Side-chain recognition between a minibinder and a tail assembly chaperone

The target, a tail assembly chaperone from Acetobacteraceae or one domain of it: MADIASFRRNVDAAKAGVIVTTGPEWDNMKLRVRPQNEAFDDALARAKSDLVRQARSEGRLKPREGYEQLPISERQALGNRVCLEQLFVEPVEVTMGGVPVTAAQYRELAQTAEFADLMDAVWAAVEIATSQRRVQVETAKGNSSPPSNDTSNGAALPA

The starting design, a minibinder of 64 residues: MSLRELRRRKERLQREKRRIQELAFMAFVAKDHEDWEKYMQQLKEVQRQIKEVEKEIEEKEKRQ

Predicted structure:
Amino acid sequence: MADIASFRRNVDAAKAGVIVTTGPEWDNMKLRVRPQNEAFDDALARAKSDLVRQARSEGRLKPREGYEQLPISERQALGNRVCLEQLFVEPVEVTMGGVPVTAAQYRELAQTAEFADLMDAVWAAVEIATSQRRVQVETAKGNSSPPSNDTSNGAALPA
Amino acid sequence: MSLRELRRRKERLQREKRRIQELAFMAFVAKDHEDWEKYMQQLKEVQRQIKEVEKEIEEKEKRQ
């Protein structure tokens, strides 16, 4: 007998993400993000394929050209969008002019040139979360002394 | 440093930041954790330098 209520809880927990403090370079802004995951990888692959088809239909790519021939800025914009869709959950205790910033507002602003620093902060948070997850998995596999330099890993990550 | 020199330095730093972001993204997609950590460290340093230059520009513009 399978009860789908347990699947709902598992989906909700997988969407919860982790709260990460980005560091002084981004005013110690807290963001809820997910570590790099299979959903991101799959979404990125689909987005790349869609972009290549669209670019070919618009004459921006020759028929034998692929994703790597697109401008770097366009490839980065695609990566940013997929990251915001798949790995970014919400800002935590973030305001603009004293007003709380919603996840939807953050996503919109982060894709503008004026607020590109918000996008940088998301990538920094994702990198911290991904590195923490990798360390946790390696520690669980080894069942050994965890690294005592978690702060050192954090310092290396924001660089 | 003059306002013009500060703006030129900011532009150079912003170009370097974009190059580092490209390298970081490629390392992230490739799951090259060592390179990704290295490029994110470089990105953090460039971001710090940009913030310093922006502060100096803002201060000079206020005295204008």

The site is mostly helical. The binder's first helix lies across a nonpolar patch formed by target F40, L44, W123 and V126, flanked by the acidic D41, D117 and D120. Its second helix runs from target R134, past E127, to a target loop bearing E25 and W26. All structures and outcomes are computed rather than measured, with changes in binding inferred from how a model rates each predicted interface. Every mutation is made in the binder, on the best design so far.

1. K17R/E22Q alters the first helix, where K17 forms salt bridges with target D117 and D120 and E22 rests against target I72. The mutant's predicted affinity appears lower than that of the starting design, which is retained. The model cannot place the binder reliably, so there are no new contacts to read, and neither mutation can be singled out.

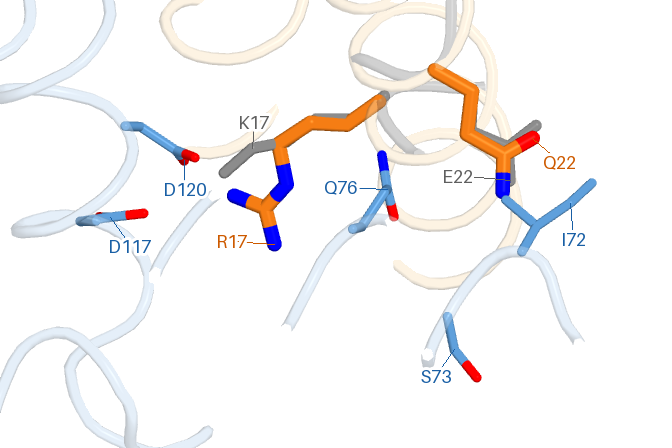
K17R/E22Q laid onto the earlier pose near target I72, D117 and D120, with old side chains gray, new ones orange and target residues blue. The close-ups each come from a single predicted structure, whose polar contacts are dashed; only those that persist from model to model count as bonds in the text.

2. F25R replaces a first-helix ring that sits against target L44, G79 and W123. Following this mutation, the target is expected to be bound far worse than by the starting design. No dependable pose emerges, probably because a charged guanidinium group is costly to bury on so nonpolar a surface.

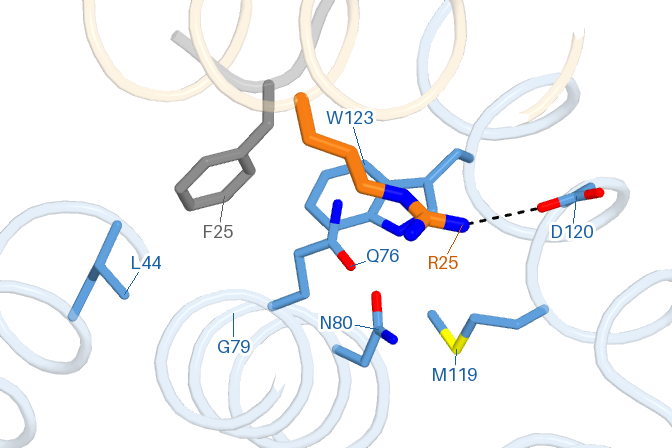
F25R among target L44, G79 and W123.

3. K51Y changes a second-helix lysine that only grazes target E25. When it is introduced, the modelled complex is weaker. The tyrosine finds no lasting partner, and binder Q47 loses its packing against target W26. That loss, or the removal of a positive charge near an acidic loop, may be responsible.

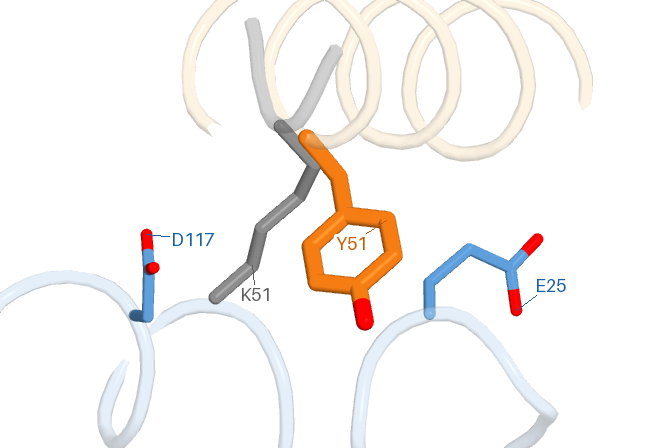
K51Y with target E25 and D117.

4. W36F shrinks a second-helix ring that lies on target V126, E127 and T130. Against the starting design, predicted binding is stronger, and W36F is carried forward. The phenylalanine keeps only the contact with target E127, so the contacts do not explain the gain; the smaller ring may simply be easier to accommodate.

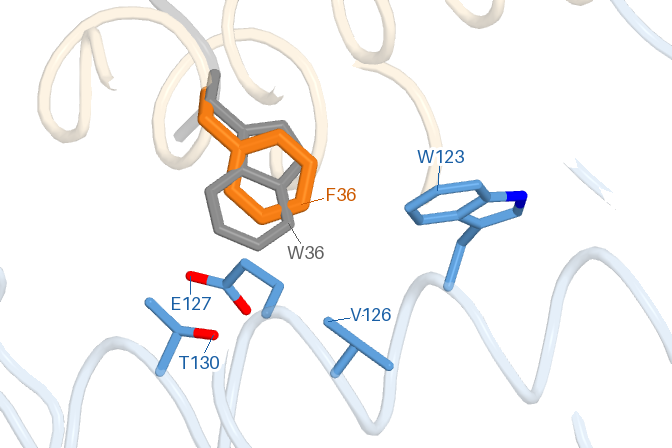
W36F beside target W123, V126, E127 and T130.

5. F28A removes a first-helix ring surrounded by target Q36, F40, L87, W123 and V126, at a position that also makes a backbone hydrogen bond to Q36. The mutant's computed affinity seems far lower than that of the best design so far. Alanine keeps the hydrogen bond but none of the packing, which suggests that the position's value lies in filling this nonpolar hollow.

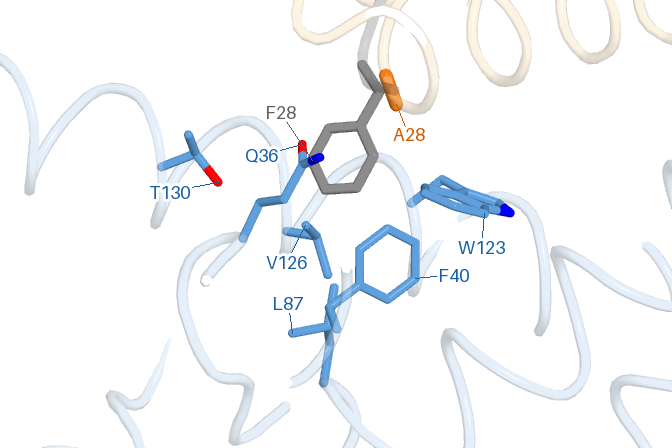
F28A among target Q36, F40, L87, W123 and V126.

6. E37A takes away a second-helix carboxylate that lies close to the like-charged target E127. After this mutation, the target is predicted to be bound about as well as by the best design so far, so E37 stays. Alanine just brushes target E127, while binder K17 gains packing on target D120. Any repulsion relieved is apparently small or offset.

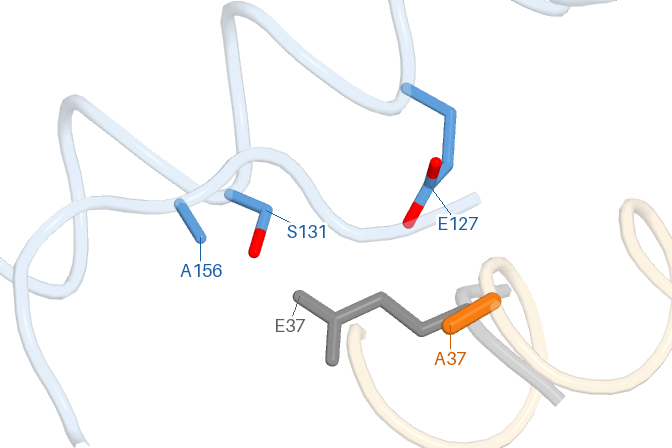
E37A near target E127 and S131.

7. F28D puts an acid in place of the ring held by target Q36, F40, L87, W123 and V126. With it introduced, the predicted complex is far weaker, and the binder has no well-defined position. As with alanine, the ring is gone, and burying a carboxylate here would probably add a further penalty.

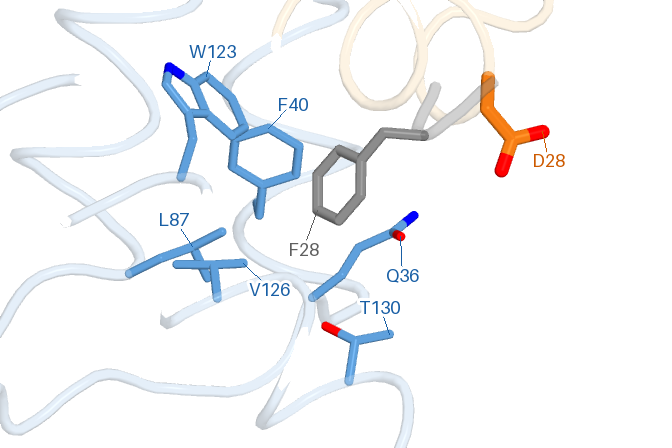
F28D with target F40, L87, W123 and V126.

8. E22D/M40K touches both helices: E22 skims target I72 and Q76, while M40 lies against target W123, A124 and E127. Relative to the best design so far, modelled binding is weaker. The binder adopts a different pose, with K40 hydrogen-bonding to the backbone of target G97 and resting on G98 and V99, and binder D22 just reaching target Q105. A charge may be unwelcome in the methionine's old seat, though the pair does not isolate that effect.

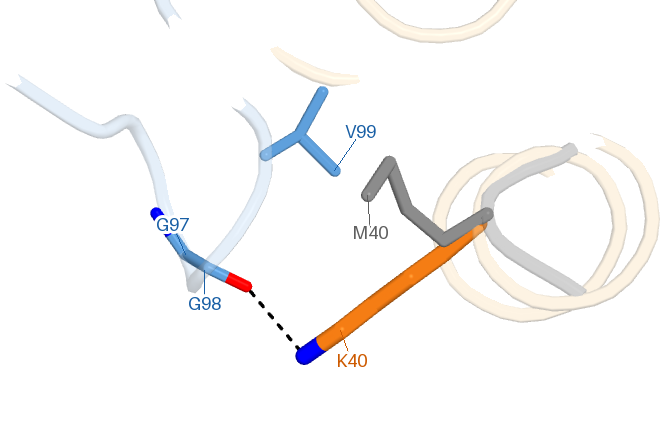
M40K near target G97, G98 and V99, with the old binder laid onto the new pose.

9. E37D shortens the acidic side chain that neighbors target E127. The mutant's affinity is predicted to be lower than that of the best design so far. Aspartate remains close to that like charge and adds a salt bridge with target R134. The contacts leave the decline unexplained, and show that an added ion pair need not improve an interface.

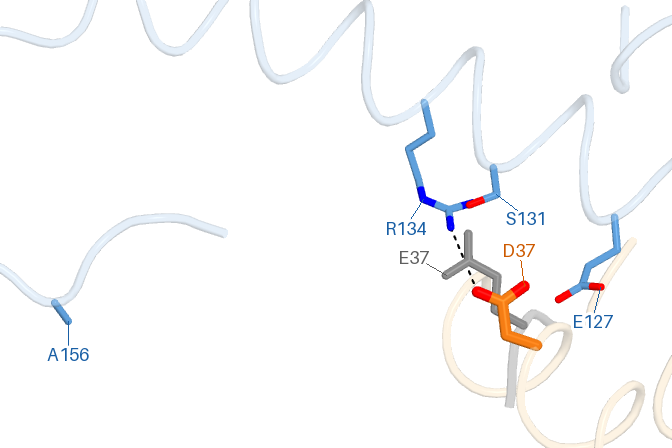
E37D with target E127, S131 and R134.

10. Q21A/F28W removes the first helix's glutamine hydrogen bond to target D120 and enlarges the ring enclosed by target Q36, F40, L87, W123 and V126. Following these mutations, the target is expected to be bound far worse than by the best design so far. The model settles on no trustworthy pose. The indole may be too large, the hydrogen bond may matter, or both.

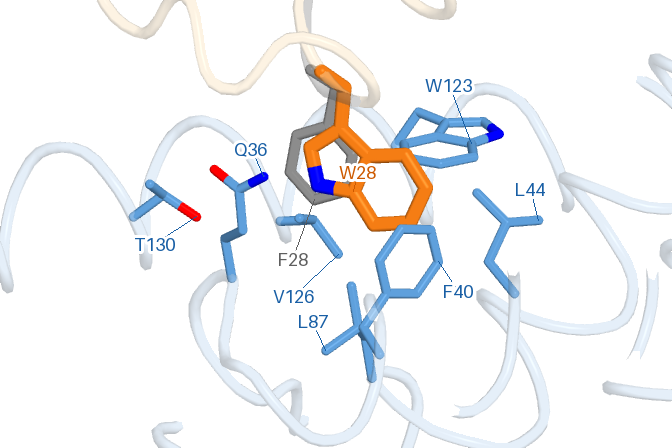
F28W laid onto the earlier pose among target F40, L87, W123 and V126.

11. K31R changes a residue in the binder's connecting loop that forms a salt bridge with target D41. When it is introduced, the computed complex is essentially no different in strength, and K31 is retained. Arginine preserves the bridge and also leans on target Q36, so either positive side chain seems to serve.

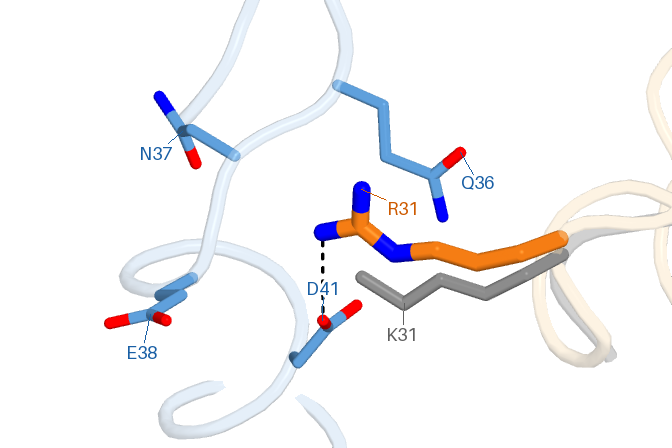
K31R beside target Q36 and D41.

12. K17Y substitutes an aromatic ring for the lysine paired with target D117 and D120. Set against the best design so far, predicted binding is far weaker. No reliable pose is found, plausibly because a neutral phenol cannot stand in for a cation between two carboxylates.

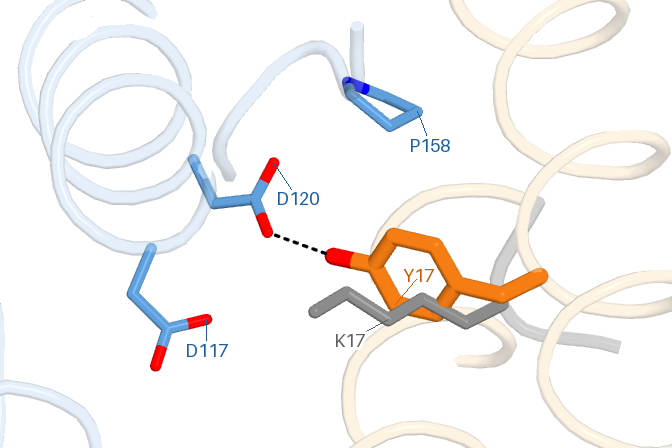
K17Y near target D117 and D120.

13. K17M/R18E neutralizes that same partner of target D117 and D120 and reverses the charge of its neighbor, which scarcely meets target Q76. The mutant's modelled affinity appears far lower than that of the best design so far. Its placement is uncertain. Both mutations make the helix less positive beside an acidic surface, a likely cause, though their shares cannot be separated.

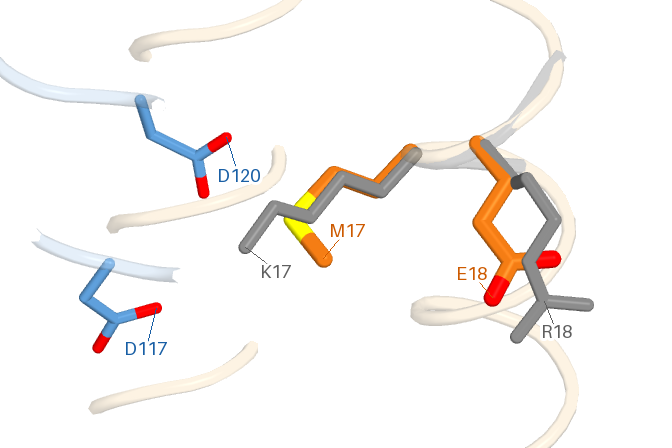
K17M/R18E laid onto the earlier pose, with target D117 and D120.

14. K17I exchanges the lysine bridging target D117 and D120 for a branched hydrocarbon. After this mutation, the target is predicted to be bound far worse than by the best design so far. Again the pose is unresolved. Loss of charge is the probable cause, although the earlier K17R/E22Q mutant hints that lysine's shape may count too.

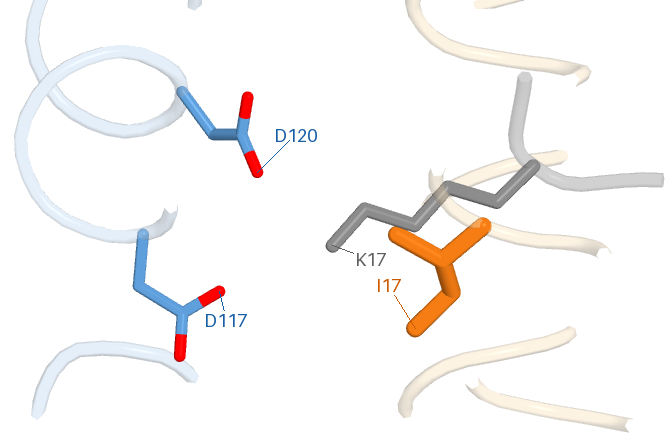
K17I beside target D117 and D120.

15. H33Y enlarges a ring at the start of the second helix that rests on target R134. Once it is introduced, the predicted complex is tighter, and H33Y joins W36F. Tyrosine packs against target T130 as well as R134 and hydrogen-bonds to target Q36, while binder F28 gives up its backbone bond to that residue. The longer ring and its hydroxyl seem to span this edge of the site better.

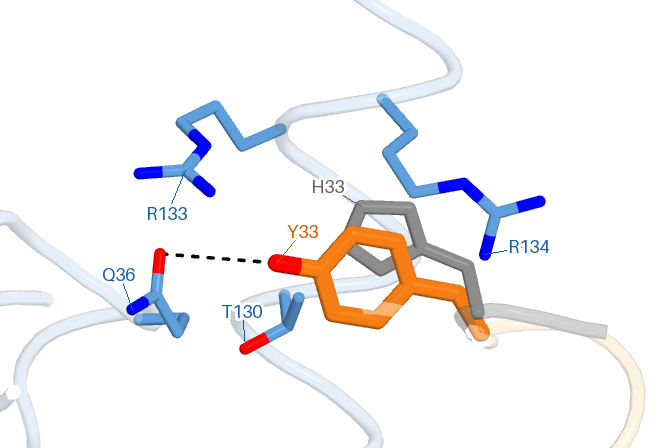
H33Y with target Q36, T130 and R134.

16. K44R modifies a second-helix lysine lying against target E25 and W26. Compared with the best design so far, computed binding is stronger, and the mutation is kept. Arginine retains both contacts and adds a salt bridge with target E127, while binder R48 now packs and pairs with target E25. Fuller pairing with these acids is a reasonable explanation.

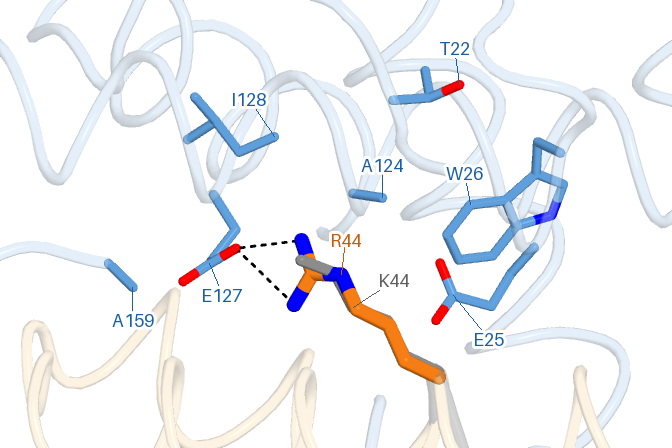
K44R among target E25, W26 and E127.

17. E22D/Q47I shortens the first-helix glutamate, now resting on target I72, and replaces a second-helix glutamine that contacts target E25 and W26. The mutant's predicted affinity appears higher than that of the best design so far, and both mutations are carried forward. Binder D22 only skims target Q76, whereas I47 packs against target E25, W26 and D120. Binder R44 trades its bridge with target E127 for one with E25 and a hydrogen bond to the backbone of target T22; binder K51 loses a bridge with target D27. Nonpolar packing beside the tryptophan may help, but neither mutation is tested alone.

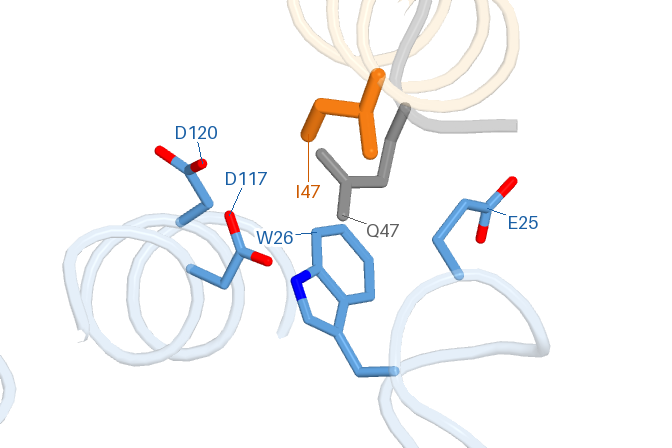
Q47I with target E25, W26, D117 and D120.

18. K31A/M40I removes the loop lysine paired with target D41 and puts a branched side chain where methionine meets target W123, A124 and E127. Following these mutations, the target is expected to be bound worse than by the best design so far. Isoleucine keeps the same partners, but alanine has no steady contact. Binder F36 gains packing on target W123, and binder E37 loses a hydrogen bond to target S131. The missing salt bridge is a likely contributor, though isoleucine's shape cannot be excluded.

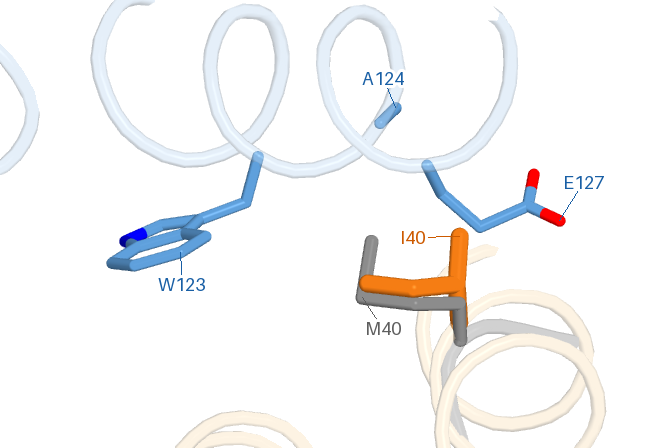
M40I against target W123, A124 and E127.

19. D22E/K31R restores glutamate where aspartate grazes target Q76 and changes the lysine paired with target D41. When both are introduced, the modelled complex is about as tight as before, and neither is adopted. Binder E22 forms a salt bridge with target R75, and R31 keeps the bridge to target D41. Target Q36 gains packing from binder R31 and Y33 and a backbone hydrogen bond from F28. These additions seem to bring little net benefit, perhaps because water competes for such polar partners.

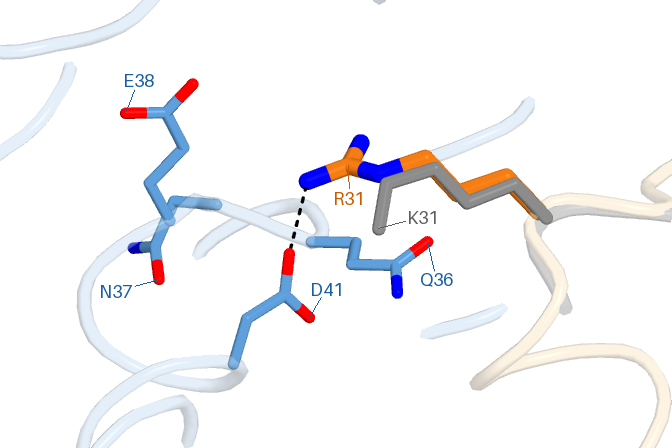
K31R with target Q36, N37, E38 and D41.

The best design overall is mutant 17, which carries E22D/H33Y/W36F/K44R/Q47I. It is predicted to bind far better than the starting design, and its interface is modelled with confidence.

Its sequence: MSLRELRRRKERLQREKRRIQDLAFMAFVAKDYEDFEKYMQQLREVIRQIKEVEKEIEEKEKRQ

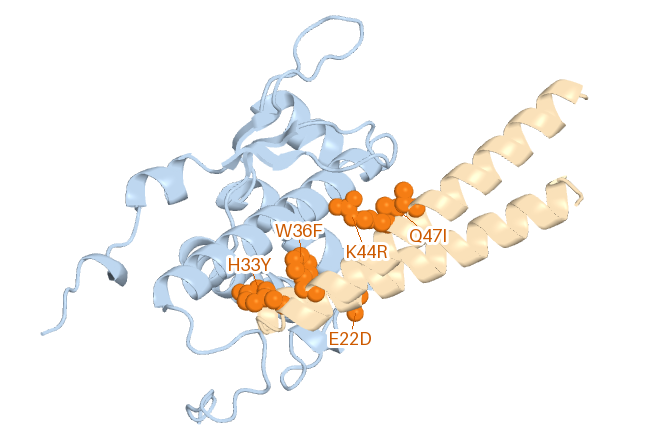
The whole final complex, with the target pale blue, the binder pale orange and the side chains that differ from the start as orange spheres.

The predictions favor a binder with an aromatic center bordered by positive charges. On the first helix, F25 and F28 cover the nonpolar patch around target W123, while K17 and Q21 engage target D120. In the loop, either lysine or arginine at position 31 suits target D41.

On the second helix, the predictions prefer tyrosine to histidine at position 33, against target T130 and R134, and phenylalanine to tryptophan at 36. Arginine is favored at 44, where it joins binder R48 in pairing with target E25. Methionine at 40 and isoleucine at 47 supply nonpolar packing, although the evidence for each comes from double mutants.

The changes most disfavored are a charge at binder position 25, a small or acidic residue at 28, and an uncharged residue at 17. Q21A/F28W is also strongly disfavored as a pair, and aspartate at 37 and tyrosine at 51 are plainly so. Extra polar contacts around the margin do not by themselves promise stronger predicted binding.